# Side-chain swaps in a nanobody against a MoaD/ThiS family protein

The site on this MoaD/ThiS family protein from Chloroflexota poses a mixed chemical problem: a binder has to accommodate a strand's backbone, nonpolar side chains and charges of both signs. All structures and binding effects described here were computed, and none were measured.

Target sequence: MNIHLRLHGRLRDKLPAVQKGRVVLVLPEGATAAEVLAAVGLQDEYVLLAINEEHESELSQALQEGDSVEVFLPSAGG

Starting nanobody: QVQLQESGGGLVQPGGSLRLSCSASGSVSPSMPLGWYRQALGKQRELVANITSTGIEIYIDSVKGRFTISRDNAKNMVYLQMNSLKPEDTAVYFCNAIEFSRSLSGPDIQYWGQGTQVTVSS

Backbone model:
Amino acid sequence: MNIHLRLHGRLRDKLPAVQKGRVVLVLPEGATAAEVLAAVGLQDEYVLLAINEEHESELSQALQEGDSVEVFLPSAGG
Amino acid sequence: QVQLQESGGGLVQPGGSLRLSCSASGSVSPSMPLGWYRQALGKQRELVANITSTGIEIYIDSVKGRFTISRDNAKNMVYLQMNSLKPEDTAVYFCNAIEFSRSLSGPDIQYWGQGTQVTVSS
Repeated sequence: MNIHLRLHGRLRDKLPAVQKGRVVLVLPEGATAAEVLAAVGLQDEYVLLAINEEHESELSQALQEGDSVEVFLPSAGG
Repeated sequence: QVQLQESGGGLVQPGGSLRLSCSASGSVSPSMPLGWYRQALGKQRELVANITSTGIEIYIDSVKGRFTISRDNAKNMVYLQMNSLKPEDTAVYFCNAIEFSRSLSGPDIQYWGQGTQVTVSS
């Protein structure tokens, strides 16, 4: 299962700068957004998710082939 | 704390294949992703692929579909199968392990091997 990950803001520091916060993940079927966060060392961080541009996404949400997952640090309103 | 040893580099024609291997030893933890970075002459070191102990694989776009990463947790080995090689894949390939910081503001610790040369030339 292929997922497009994009890290925003200083979260991009979890990847080399040339990647500009973007990578493709290959996950087992049924994998969740929480497992994506663990893969980049964000499992213990308070972050916001958008899955396919839906900002009310939950960590327990199962991902599907081709999903786009974007990760943000909470803003001043977060 | 973590020692990494690469093997499998070499000279190959475009379209060819190579398989890189890396042995991790020392204080290797299951929470550490293992992977491969590469550095072409005059370029910055870039991620190629990474894999967690639970089997989540990370690839950069330019290698997706051509390269496959795998790991053997019992032996602390990580492998990179490189197919359909192109001249732009020419680089020194480094094995890497990441020890994530417990906090976002703390630095992650990265461990590196010595590198193995991959040359793709017609």

Numbering runs sequentially along each chain, without an antibody scheme. Every swap was in the nanobody, and each mutant was compared with the baseline, the best design up to that point.

## P to V at position 33

P33, in CDR1, grazed target A39. The mutant was classified as affinity-enhancing in the prediction and became the baseline. V33 also only grazed A39, but binder I58 gained contact with that residue, and binder F100 with target K14. The benefit may have come indirectly, through neighbouring side chains settling.

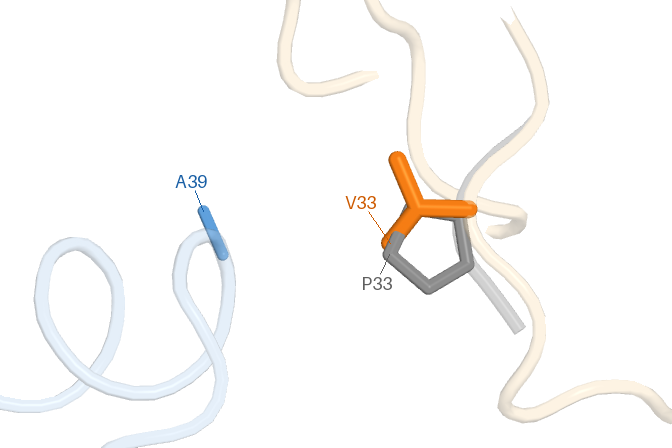
P to V at position 33 beside target A39, with the old side chain gray, the new one orange and target residues blue. Only one of the repeated predictions is pictured each time, with dashes for its possible hydrogen bonds; the text follows the consensus of the predictions, so the two can differ.

## D to S at position 108

D108, in CDR3, formed a salt bridge with target K14. With serine, predicted binding was far weaker than in the baseline. No reliable pose emerged, plausibly because a short, neutral side chain could not replace the charge pair.

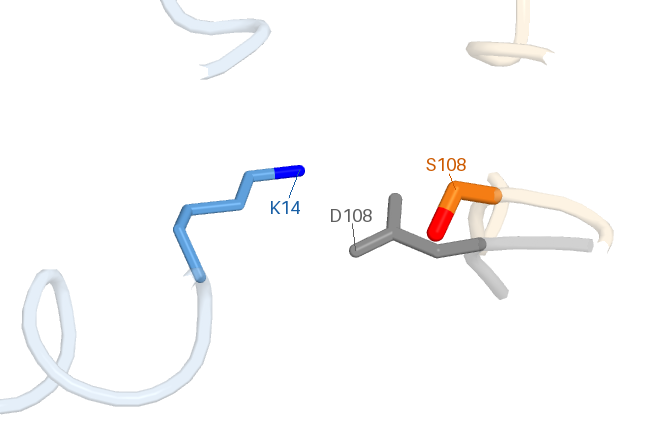
D to S at position 108, laid onto the earlier pose, with target K14.

## V to A at position 33 and I to K at position 56

V33 brushed target A39, while I56, in CDR2, rested against target L27 and E35. Together, the swaps were predicted to leave a much poorer binder. Its placement was uncertain. Lysine may have suited the partly nonpolar patch badly, but neither swap was isolated.

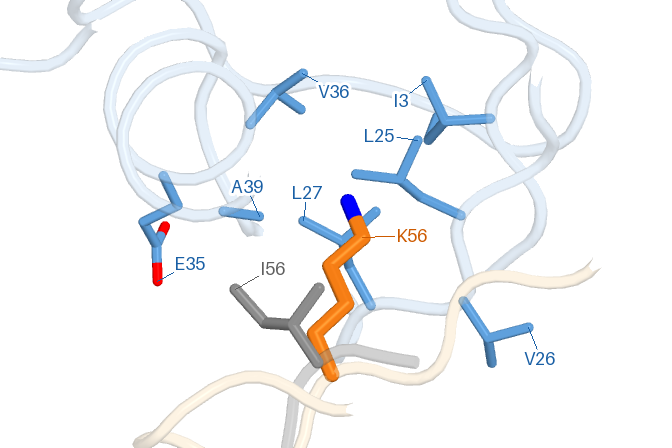
I to K at position 56, laid onto the earlier pose, near target L27, E35 and A39.

## S to N at position 31 and I to K at position 98

Neither S31 in CDR1 nor I98 in CDR3 had a lasting target contact. The pair conferred improved predicted binding and was carried forward. N31 remained unengaged, K98 lightly touched target K14, and binder framework residue L47 gained a backbone hydrogen bond to target Q19. That bond may have helped, though neither swap could be credited alone.

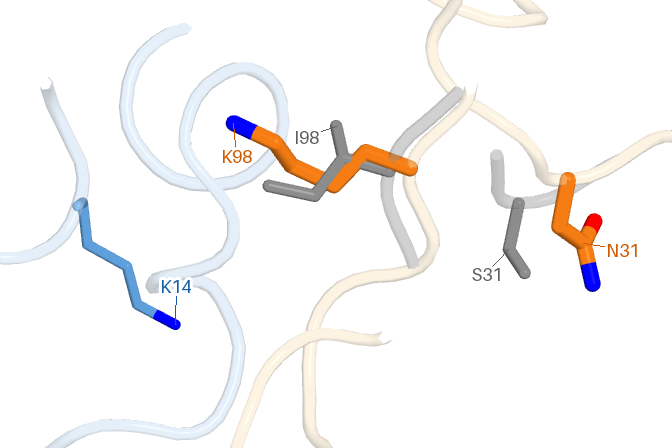
I to K at position 98 and S to N at position 31, with target K14.

## D to N at position 108

D108 was still paired with target K14. The modelling pointed to a large loss in affinity with asparagine. N108 only skimmed K14, binder L47 lost its bond to target Q19, and binder L104 lost its packing against target E45. Since asparagine nearly matches aspartate in shape, the missing charge was the likely cause.

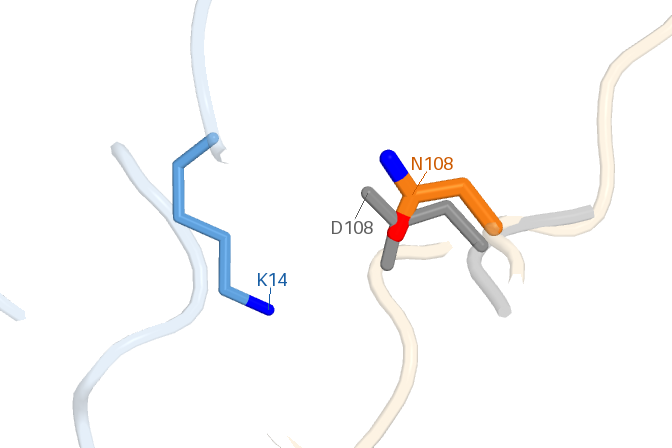
D to N at position 108, with target K14.

## F to G at position 100

F100, in CDR3, lay against target K14, V40 and G41. Predicted affinity fell sharply with glycine. The mutant could not be placed reliably; removing the ring probably sacrificed a broad nonpolar contact and may have loosened the loop.

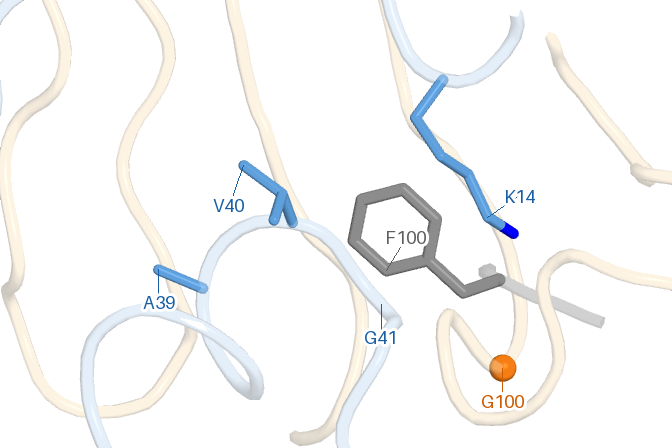
F to G at position 100, laid onto the earlier pose, with target K14, V40 and G41.

## I to L at position 56 and S to T at position 103

I56 contacted target L27 and A39, and S103, in CDR3, grazed target E45. This mutant was classified as strongly affinity-reducing in the prediction. No dependable pose was found. Both swaps were conservative but altered branching, so either might have disturbed the fit.

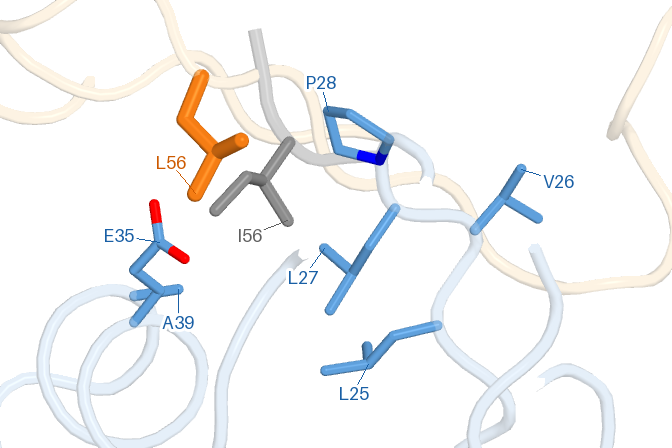
I to L at position 56, near target L27, E35 and A39.

## I to V at position 58

I58, in CDR2, touched target V23 and A39. With valine, modelled binding was about as strong as in the baseline, which kept isoleucine. V58 held V23 but no longer packed against A39, suggesting that this extra reach was dispensable.

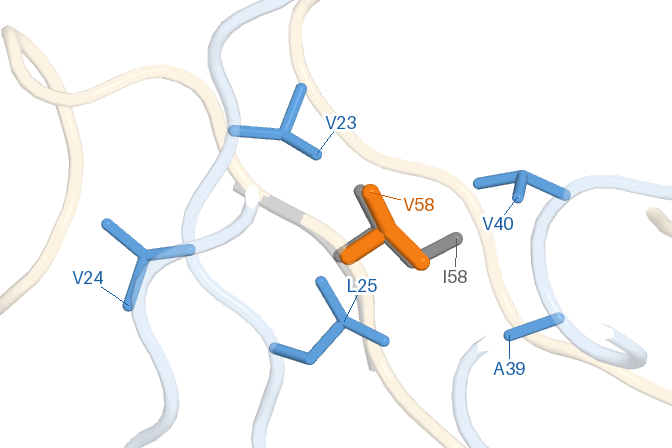
I to V at position 58, near target V23, L25 and A39.

## F to R at position 100

The F100 ring covered target K14, V40 and G41. Arginine was predicted to make a far poorer binder. It gave no trustworthy pose. Like glycine, it lacked the nonpolar ring, and its positive charge near K14 may have added to the penalty.

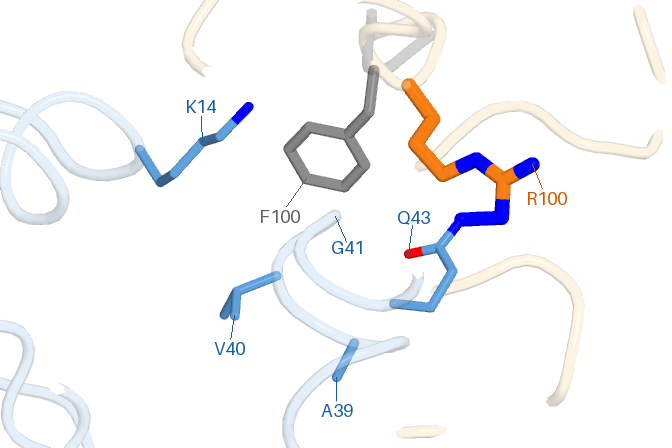
F to R at position 100, with target K14, V40 and G41.

## S to D at position 105

S105, in CDR3, made only slight contact with target R10. Aspartate improved computed binding, and this mutant became the baseline. D105 formed a salt bridge with R10, so the gain likely came from giving a nearby positive charge a partner.

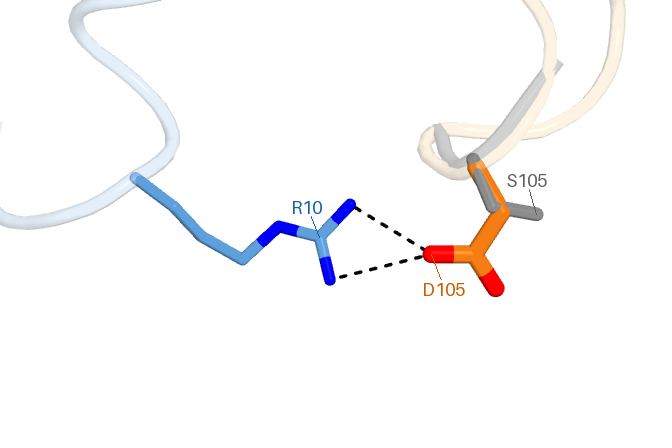
S to D at position 105, with target R10.

## E to D at position 57

E57, in CDR2, lay against target V26 and hydrogen-bonded to it, backbone to backbone. The prediction for aspartate was a steep loss in affinity. D57 kept both interactions, so the contacts did not explain the result. Aspartate's generally poorer fit to strand conformations was one possibility.

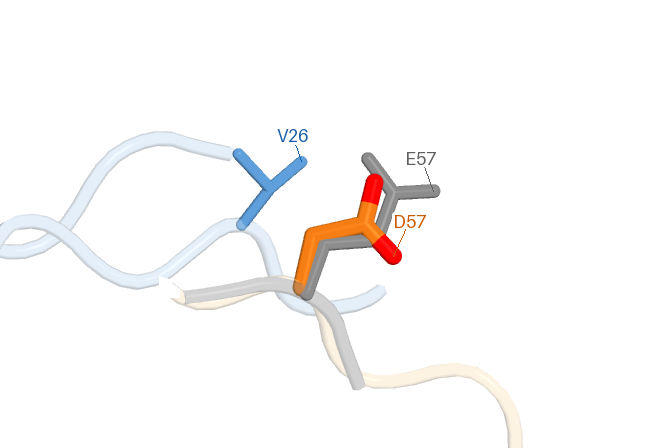
E to D at position 57, with target V26.

## I to S at position 58 and L to Y at position 104

I58 met target V23 and A39. L104, in CDR3, nestled among target L11, E45 and L73, with backbone hydrogen bonds to target R10 and E45. Predicted affinity dropped greatly for the double mutant, whose pose was unresolved. Serine may have removed nonpolar packing, or tyrosine may have crowded its site; the effects could not be separated.

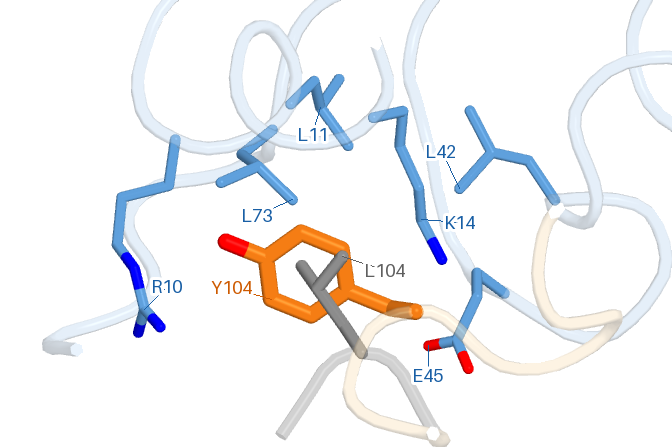
L to Y at position 104, near target R10, L11, E45 and L73.

## D to Y at position 108

D108 supplied the negative partner for target K14. The tyrosine mutant was classified as severely affinity-reducing in the prediction. It found no convincing position on the target. Small, similarly sized and bulky neutral replacements had now all fared badly, pointing to a need for the charge.

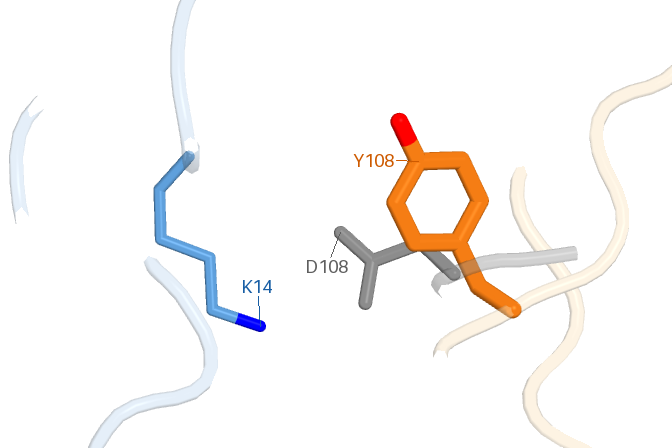
D to Y at position 108, laid onto the earlier pose, with target K14.

## G to Y at position 106

G106, in CDR3, had no persistent target contact. With tyrosine, predicted binding was stronger than in the baseline, and the swap was kept. Y106 made no stable contact either, leaving the gain unexplained by contacts. Replacing glycine might have restrained the loop carrying binder L104, D105 and D108.

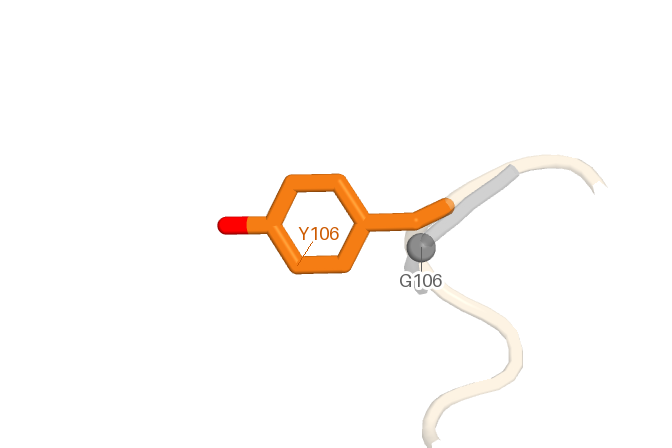
G to Y at position 106, with no target residue close enough to draw.

## E to Q at position 99

E99, in CDR3, did not consistently engage the target. Glutamine was predicted to leave binding essentially unchanged, and the baseline stood. Q99 was equally unengaged, so the charge here apparently mattered little.

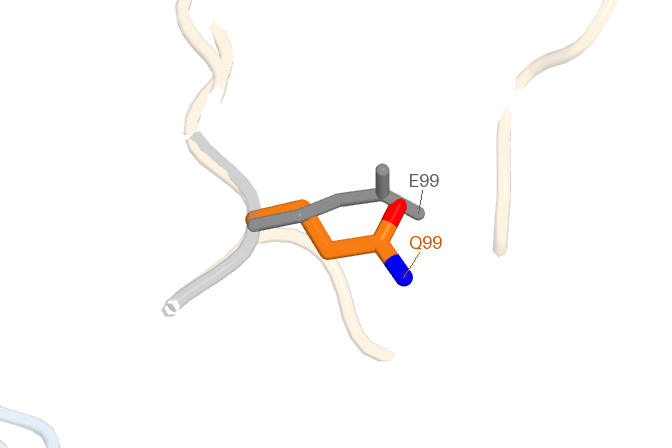
E to Q at position 99, with no target residue close enough to draw.

## T to S at position 52

T52, in CDR2, sat against target A39. Serine diminished modelled binding relative to the baseline. S52 lost that contact, while binder I58 gained one with target L25. Threonine's methyl group probably provided packing that the new contact did not replace.

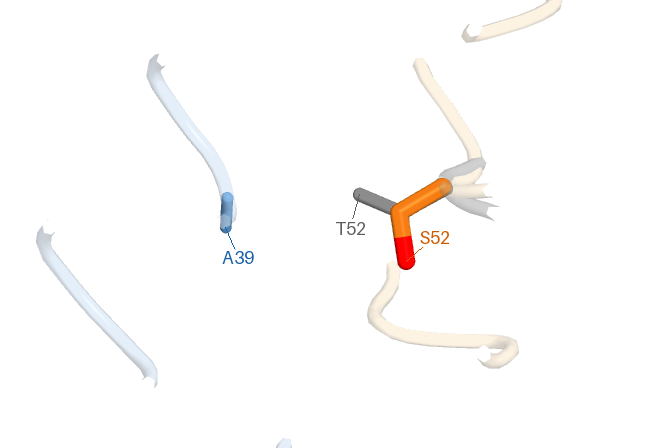
T to S at position 52, with target A39.

## E to Q at position 57

E57 contacted target V26 through packing and a backbone hydrogen bond. The prediction for glutamine was no real difference in affinity, so glutamate stayed. Q57 preserved both interactions. Taken with the aspartate mutant, this suggested that side-chain length mattered more than charge.

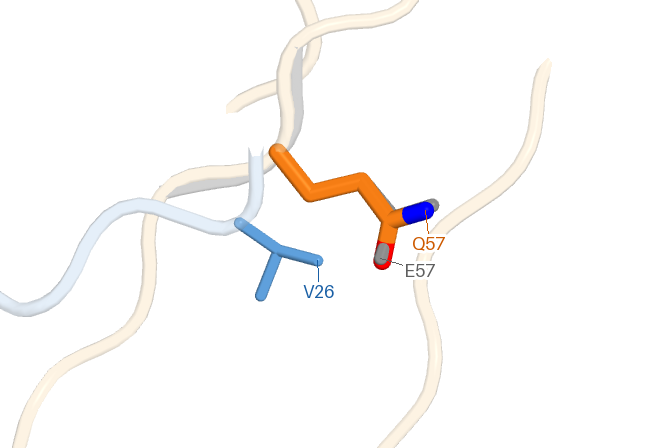
E to Q at position 57, with target V26.

## I to N at position 56

I56 spanned target L27 and A39. Predicted affinity went far down with asparagine. N56 retained L27 but lost A39, and a polar amide probably suited this patch poorly. The earlier lysine and leucine mutants were consistent with a preference for isoleucine, although each carried another swap.

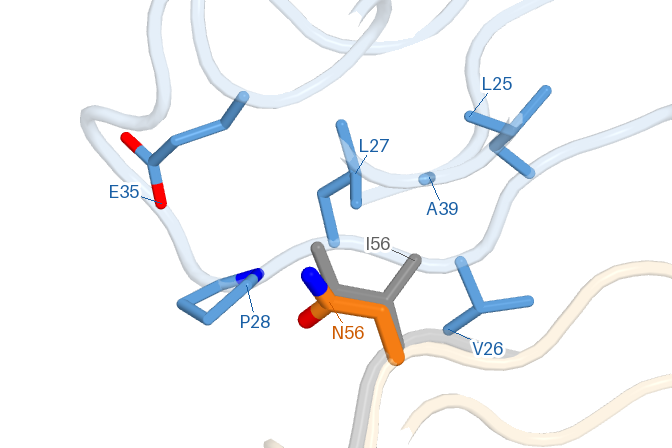
I to N at position 56, near target L27, E35 and A39.

## The final design and what the target wants

The best design was the baseline established by G to Y at position 106. It carried N31, V33, K98, D105 and Y106, had a confidently modelled interface, and was predicted to bind far better than the starting nanobody.

Final nanobody: QVQLQESGGGLVQPGGSLRLSCSASGSVSPNMVLGWYRQALGKQRELVANITSTGIEIYIDSVKGRFTISRDNAKNMVYLQMNSLKPEDTAVYFCNAKEFSRSLDYPDIQYWGQGTQVTVSS

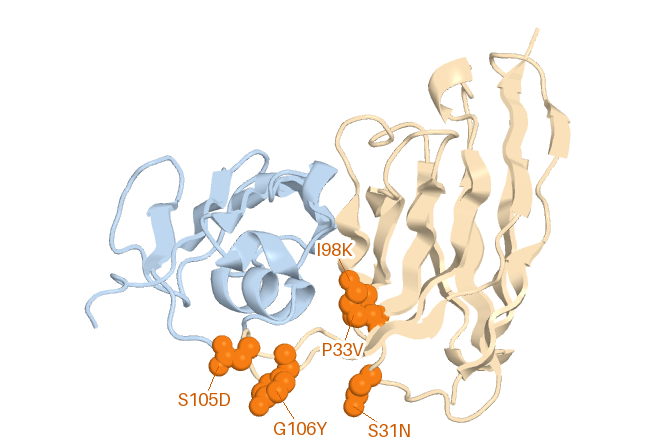
The final complex, with the target pale blue, the binder pale orange and side chains that differ from the start as orange spheres.

The predictions favored acidic CDR3 residues facing the target's basic helix: D105 opposite target R10 and D108 opposite target K14. Nonpolar packing accompanied these, with binder F100 over target A39, V40 and G41, and binder L104 beside target L11 and L73, although position 104 was never changed alone.

In CDR2, binder positions 57 and 59 paired through their backbones with target V26 and V24. The predictions favored glutamate or glutamine at 57, threonine at 52, isoleucine at 56, and isoleucine or valine at 58. The framework also contributed, though these positions went untested: binder Y37, Q44, L47 and I60 met target P16, V18 and Q19, and binder K64 hydrogen-bonded to target N2.

Valine at 33, tyrosine at 106 and the N31 and K98 pair were also favored, despite little or no direct contact. The swaps to avoid, on these predictions, were those that neutralized position 108, removed the ring at 100, shortened 52 or 57, or made 56 polar.